Designing a minibinder for a Nocardia WhiB regulator

How does a small helical protein grip a surface where greasy and charged side chains lie together, many of them on loops? Covering the greasy ones sheds water, but burying a charge without a partner costs energy. That is the problem posed by this site on a WhiB family transcriptional regulator from Nocardia.

Target sequence: MSGTVLPDPTTFPDRACRGVPLDVFFPSRRKPDADARAKAICAGCPRLAACAAWAIPEVLAGRLSYSITAGVPMPPLTGGGVSPRKALREEAAAALAEVVRTARPIRLEGAA

Starting binder, 65 residues: NIPTERTQADMIQAVHAVVDEERDAHPDGADDDDIIARIRREIARQFPGYSADFAVDFFRRNLAN

Here is the predicted structure of the unmutated complex.
Amino acid sequence: MSGTVLPDPTTFPDRACRGVPLDVFFPSRRKPDADARAKAICAGCPRLAACAAWAIPEVLAGRLSYSITAGVPMPPLTGGGVSPRKALREEAAAALAEVVRTARPIRLEGAA
Amino acid sequence: NIPTERTQADMIQAVHAVVDEERDAHPDGADDDDIIARIRREIARQFPGYSADFAVDFFRRNLAN
């Protein structure tokens, strides 16, 4: 069975981050509250769950770092520009999984 | 070459990695010109055929002291 790659969120025309400078989503870690705008934008995004779901395999593979993705900070690279530490990648993936759960519409859970 | 938004995001990750490494190596203060030179080398290595100007501009706007 061939694997299915989830669509890159930069292709979602209704994404809340559309037209916002990329700088916002790669805030300086040395400036207080630098991530606040990115988190607020992601929190109001109609594609929040889809973005978080896309990000899980990407962060686990070590391909996402430093950004605020789906409202979650992605881990830094280790020295020399290699992949982030595995424990940090797993922690970020768990946070993204929580975003998927809490942003997903509750249509099939109804006891009806 | 004109980078896609995805490629620009990847360049920014590389910029942050350089900045972290240089500042860790120089706890009393890394020289911004040395950081910029290293950014140019890493962009040339990781993204052959792309100008480093986008990455350098990002550093100057967001991470320079």

Nothing here has been tested at the bench, so all structures and outcomes are computed. Each trial makes one mutation in the baseline, the best binder so far.

Trial 1. Problem: What follows from D to L at position 20, in the binder's first helix? Solution: The design ranks far worse. D20 forms a salt bridge with target R29, and both hydrogen-bonds to and rests against target Y66. Leucine gives no reliable pose, probably because it cannot supply the polar bonds.

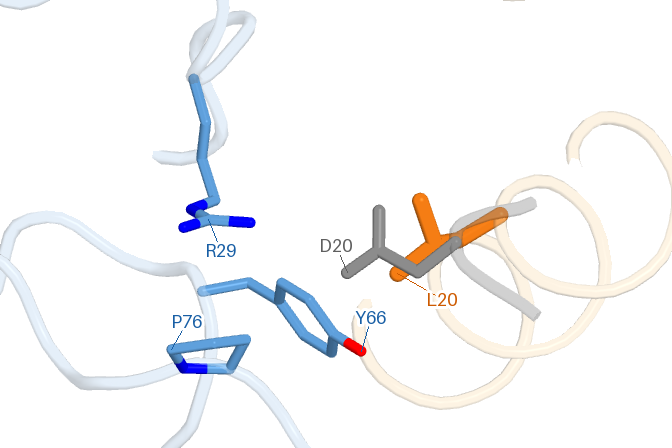
D to L at position 20 near target R29, Y66 and P76, with the old side chain gray, the new one orange and target residues blue. Throughout, dashed lines are the polar contacts of just the one model drawn; the discussion ignores those that don't recur across predictions.

Trial 2. Problem: How does R to Y at position 23, further along that helix, fare? Solution: Its rank is about the same, so the baseline stays. Tyrosine replaces a like-charge encounter with packing against target R30. However, binder E5 and R6 lose their salt bridges, which may cancel any benefit.

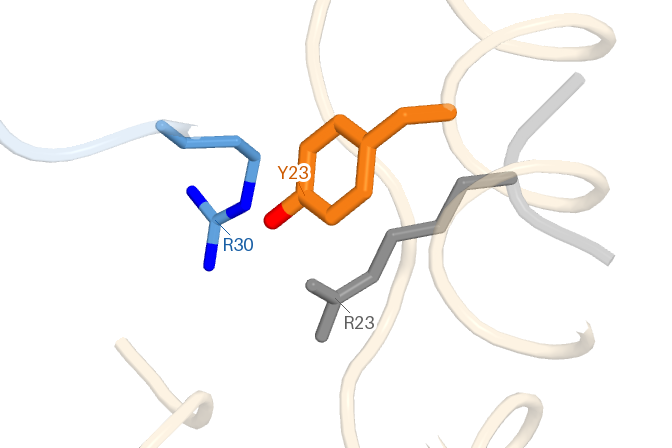
R to Y at position 23, with target R30.

Trial 3. Problem: And Q to Y at position 13, midway along the first helix? Solution: Predicted binding is much weaker. Q13 lies against target F26 and S65 and hydrogen-bonds to the backbone of R63 and S65. Tyrosine yields no dependable pose; its rigid ring presumably cannot reproduce that fit.

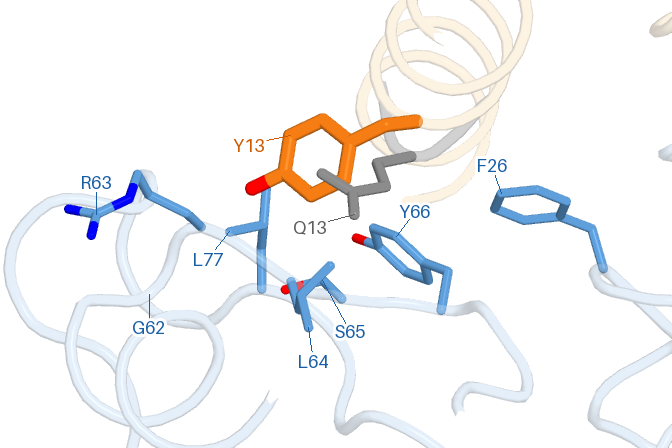
Q to Y at position 13, with target F26, L77 and the stretch from G62 to Y66.

Trial 4. Problem: What does R to W at position 61 do in the third helix? Solution: It ranks far lower. R61 pairs with the charge of target D23, and with tryptophan the model finds no convincing pose. Either the lost charge or the bulky ring could be responsible.

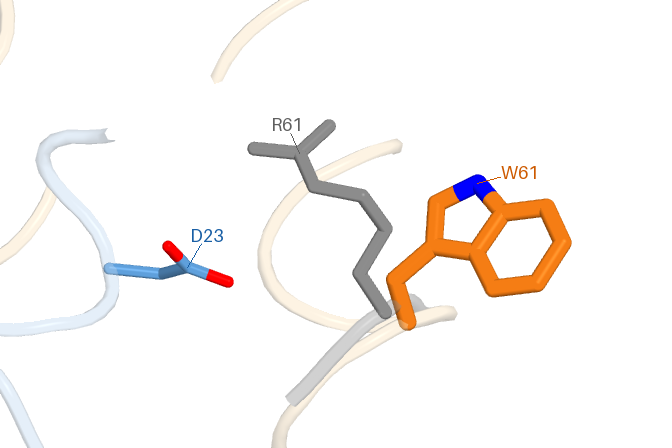
R to W at position 61, with target D23.

Trial 5. Problem: What comes of D to E at position 24, in the first helix? Solution: The design ranks better, and E24 enters the baseline. Neither residue steadily touches the target, so contacts do not explain this. Glutamate generally suits helices better than aspartate and may steady the binder.

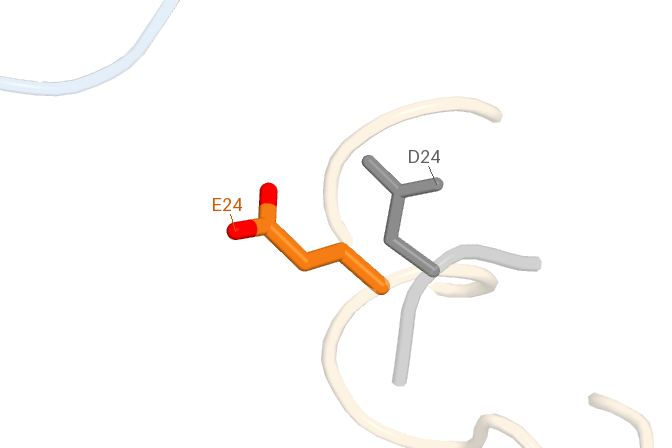
D to E at position 24, with no target residue close enough to draw.

Trial 6. Problem: What about E to N at position 5, early in the first helix? Solution: This mutation is expected to reduce affinity sharply. E5 rests on target T10 and L22 and forms a salt bridge with R15. The shorter, neutral asparagine holds none of these, the pose shifts, and binder R6 loses target D8 and W54.

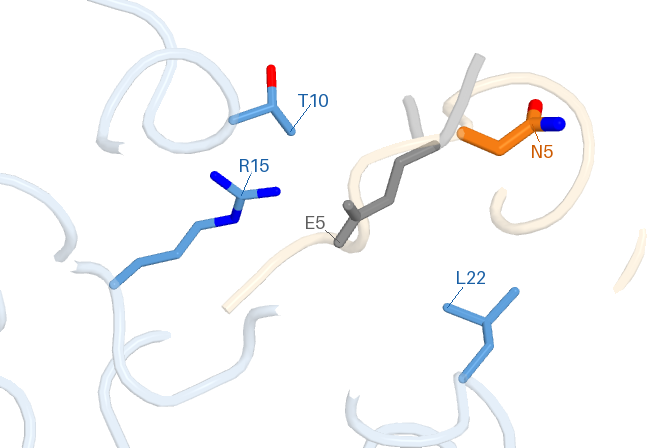
E to N at position 5, with target T10, R15 and L22.

Trial 7. Problem: How does Q to N at position 13 compare? Solution: It ranks far worse. Asparagine keeps the amide but is one carbon shorter, and no trustworthy pose emerges. The amide probably needs glutamine's reach to meet the backbone of target R63 and S65.

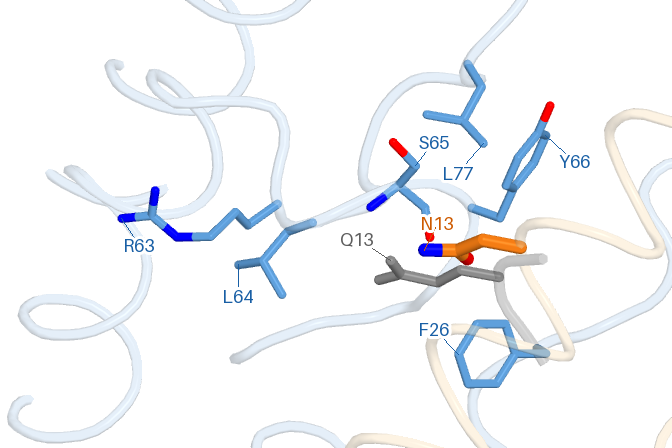
Q to N at position 13, with target F26, L77 and R63 through Y66.

Trial 8. Problem: What happens with E to K at position 5? Solution: Predicted binding is far weaker. Lysine only grazes target L22, the salt bridge with R15 disappears, and the pose moves, again stripping binder R6 of its partners. Together with asparagine, this suggests that the position needs a negative charge.

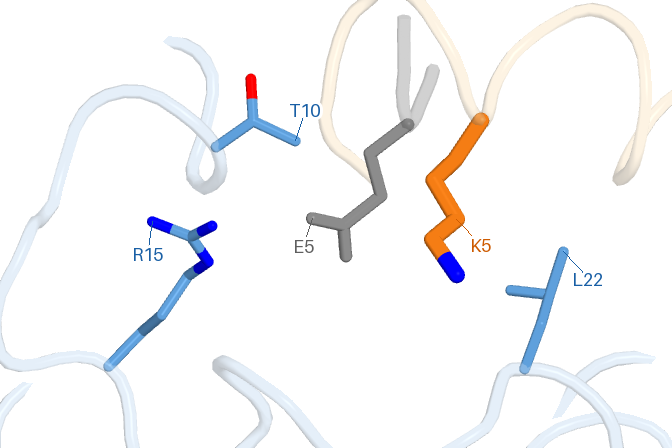
E to K at position 5, with target T10, R15 and L22.

Trial 9. Problem: Next door, what does R to Y at position 6 bring? Solution: The design ranks much lower. R6 forms a salt bridge with target D8 and lies against W54. Tyrosine touches D8 and hydrogen-bonds to D8 and T10, but gives up the charge pair and W54, while binder E5 loses its contacts. New hydrogen bonds apparently do not repay those losses.

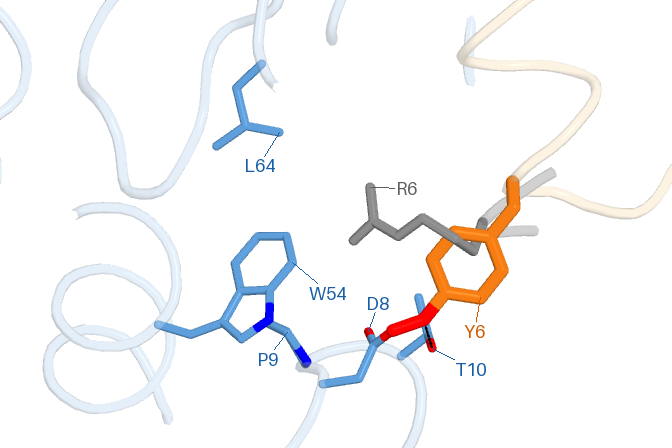
R to Y at position 6, with target D8, P9, T10, W54 and L64.

Trial 10. Problem: And R to E at position 6? Solution: A large reduction in affinity is expected. Glutamate makes no lasting contact, plausibly because target D8 repels it, and binder E5 loses target T10 and R15. Positions 5 and 6 seem to hold this end of the helix jointly.

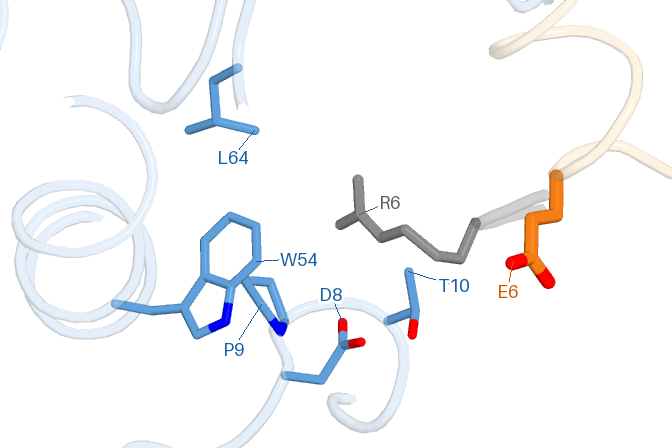
R to E at position 6, with target D8, P9, T10, W54 and L64.

Trial 11. Problem: What is the effect of H to F at position 16, in the first helix? Solution: The design ranks higher, and F16 is carried forward. In the baseline, histidine rests on target Y66; phenylalanine contacts F26 as well. A less polar ring likely suits these aromatic neighbours. The backbone of binder A64 also gains a hydrogen bond to target R30.

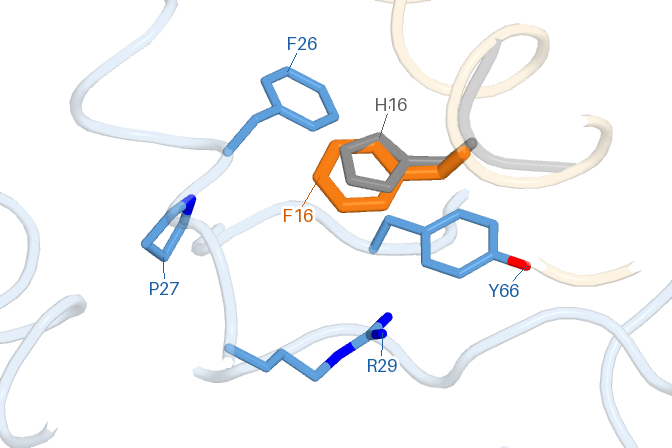
H to F at position 16, with target F26, P27, R29 and Y66.

Trial 12. Problem: How does D to E at position 20 turn out? Solution: Predicted binding is essentially unchanged, and D20 stays. In this baseline, either acid hydrogen-bonds to target Y66 and sits against it. Given the leucine result, the carboxylate seems to matter more than its exact reach.

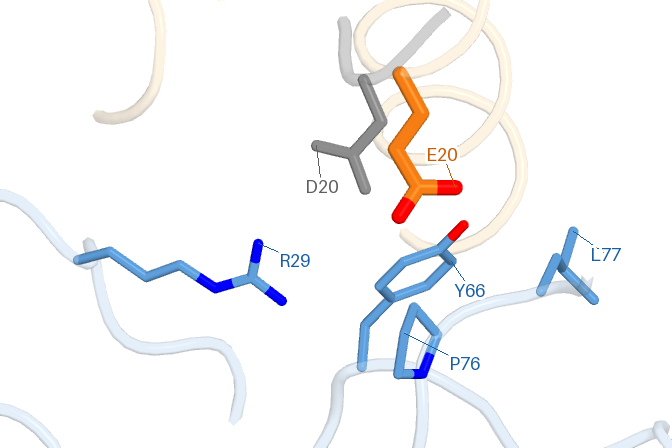
D to E at position 20, with target R29, Y66, P76 and L77.

Trial 13. Problem: Where does Q to M at position 13 land? Solution: It ranks worse. Methionine keeps the packing on target F26 and S65 and adds L64, but loses the hydrogen bonds to the target backbone. Its glutamine-like shape may explain why the drop is smaller than with tyrosine or asparagine.

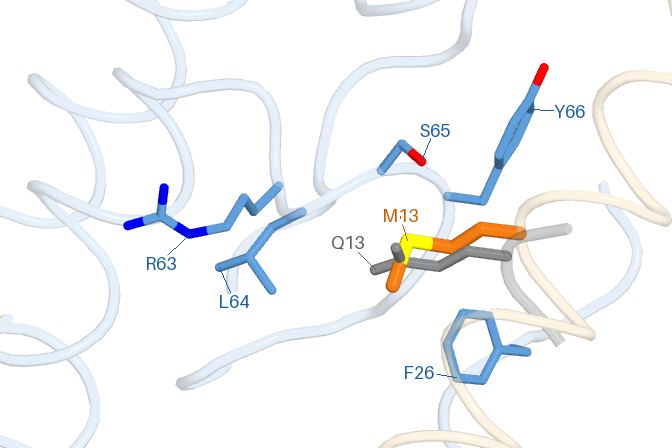
Q to M at position 13, with target F26 and R63 through Y66.

Trial 14. Problem: What does I to V at position 12, in the first helix, change? Solution: The rank holds roughly level, and I12 remains. Isoleucine touches target L22 and F26, whereas valine reaches only F26. Binder E5 also leaves L22, but binder F54 now meets it, perhaps compensating.

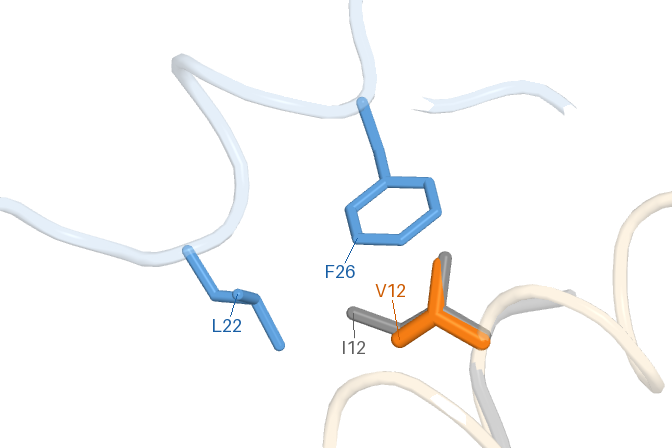
I to V at position 12, with target L22 and F26.

Trial 15. Problem: One helical turn earlier, what follows from A to I at position 9? Solution: Predicted binding is stronger, and I9 joins the baseline. Alanine touches only target F26; isoleucine spans L22 and F26, probably filling spare hydrophobic space. Binder F16 gains contact with target R29, while binder A64 loses its hydrogen bond.

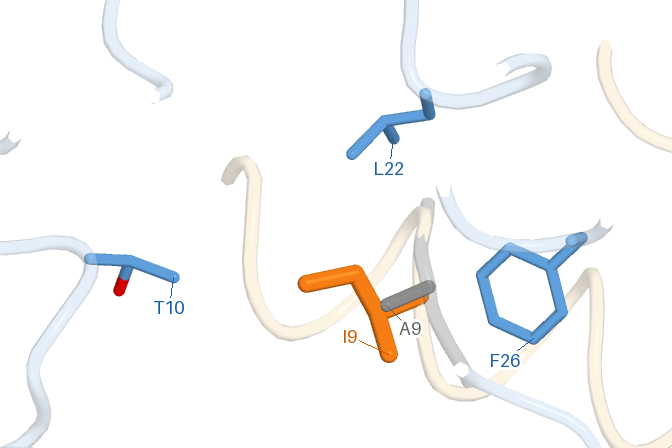
A to I at position 9, with target T10, L22 and F26.

Trial 16. Problem: What about I to F at position 9? Solution: The design ranks far lower. Phenylalanine keeps target F26 but trades L22 for L64 and S67, and binder R6 comes off target W54. The ring seems too large for the space that isoleucine fills.

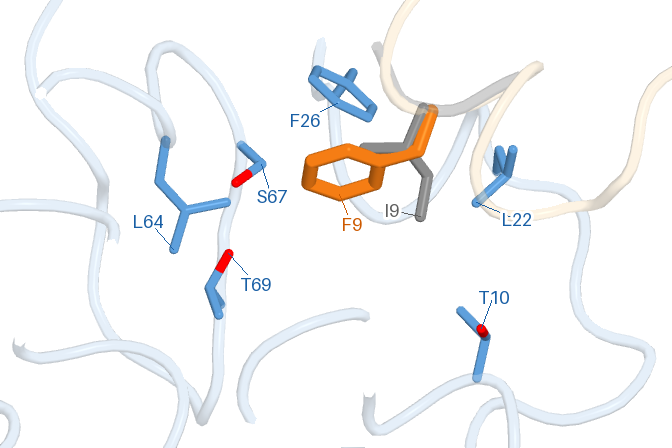
I to F at position 9, with target T10, L22, F26, L64, S67 and T69.

Trial 17. Problem: How does I to L at position 12 fare? Solution: It ranks about the same, so the baseline stands. Leucine also covers target L22 and F26, although binder E5 slips off L22 and F16 off target R29. This position appears tolerant of branched aliphatic side chains.

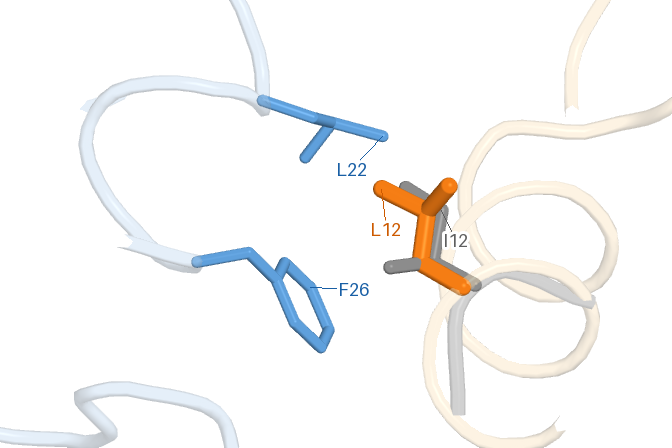
I to L at position 12, with target L22 and F26.

The best design overall combines D to E at position 24, H to F at position 16 and A to I at position 9. It ranks far better than the start, and its interface is predicted with confidence.

Final binder: NIPTERTQIDMIQAVFAVVDEEREAHPDGADDDDIIARIRREIARQFPGYSADFAVDFFRRNLAN

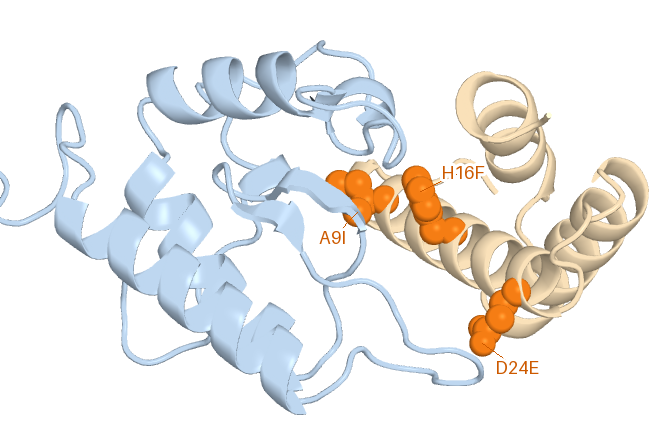
The final complex, with the target pale blue, the binder pale orange and the side chains that differ from the start as orange spheres.

What does this target want? The predictions favor a hydrophobic core over target L22, F26 and Y66: isoleucine at binder position 9, a branched aliphatic residue at 12 and phenylalanine at 16. Binder Q8 and F58 add packing, though neither is varied here. Glutamine at 13 ties this core to the target backbone.

Around the core, the predictions favor matched charges: binder E5 for target R15, R6 for D8, an acid at 20 beside R29 and Y66, and R61 for D23, which binder N62 also hydrogen-bonds. Away from the interface, they prefer glutamate to aspartate at 24. They argue against removing or reversing the paired charges, replacing the glutamine at 13, or placing a bulky ring at 9.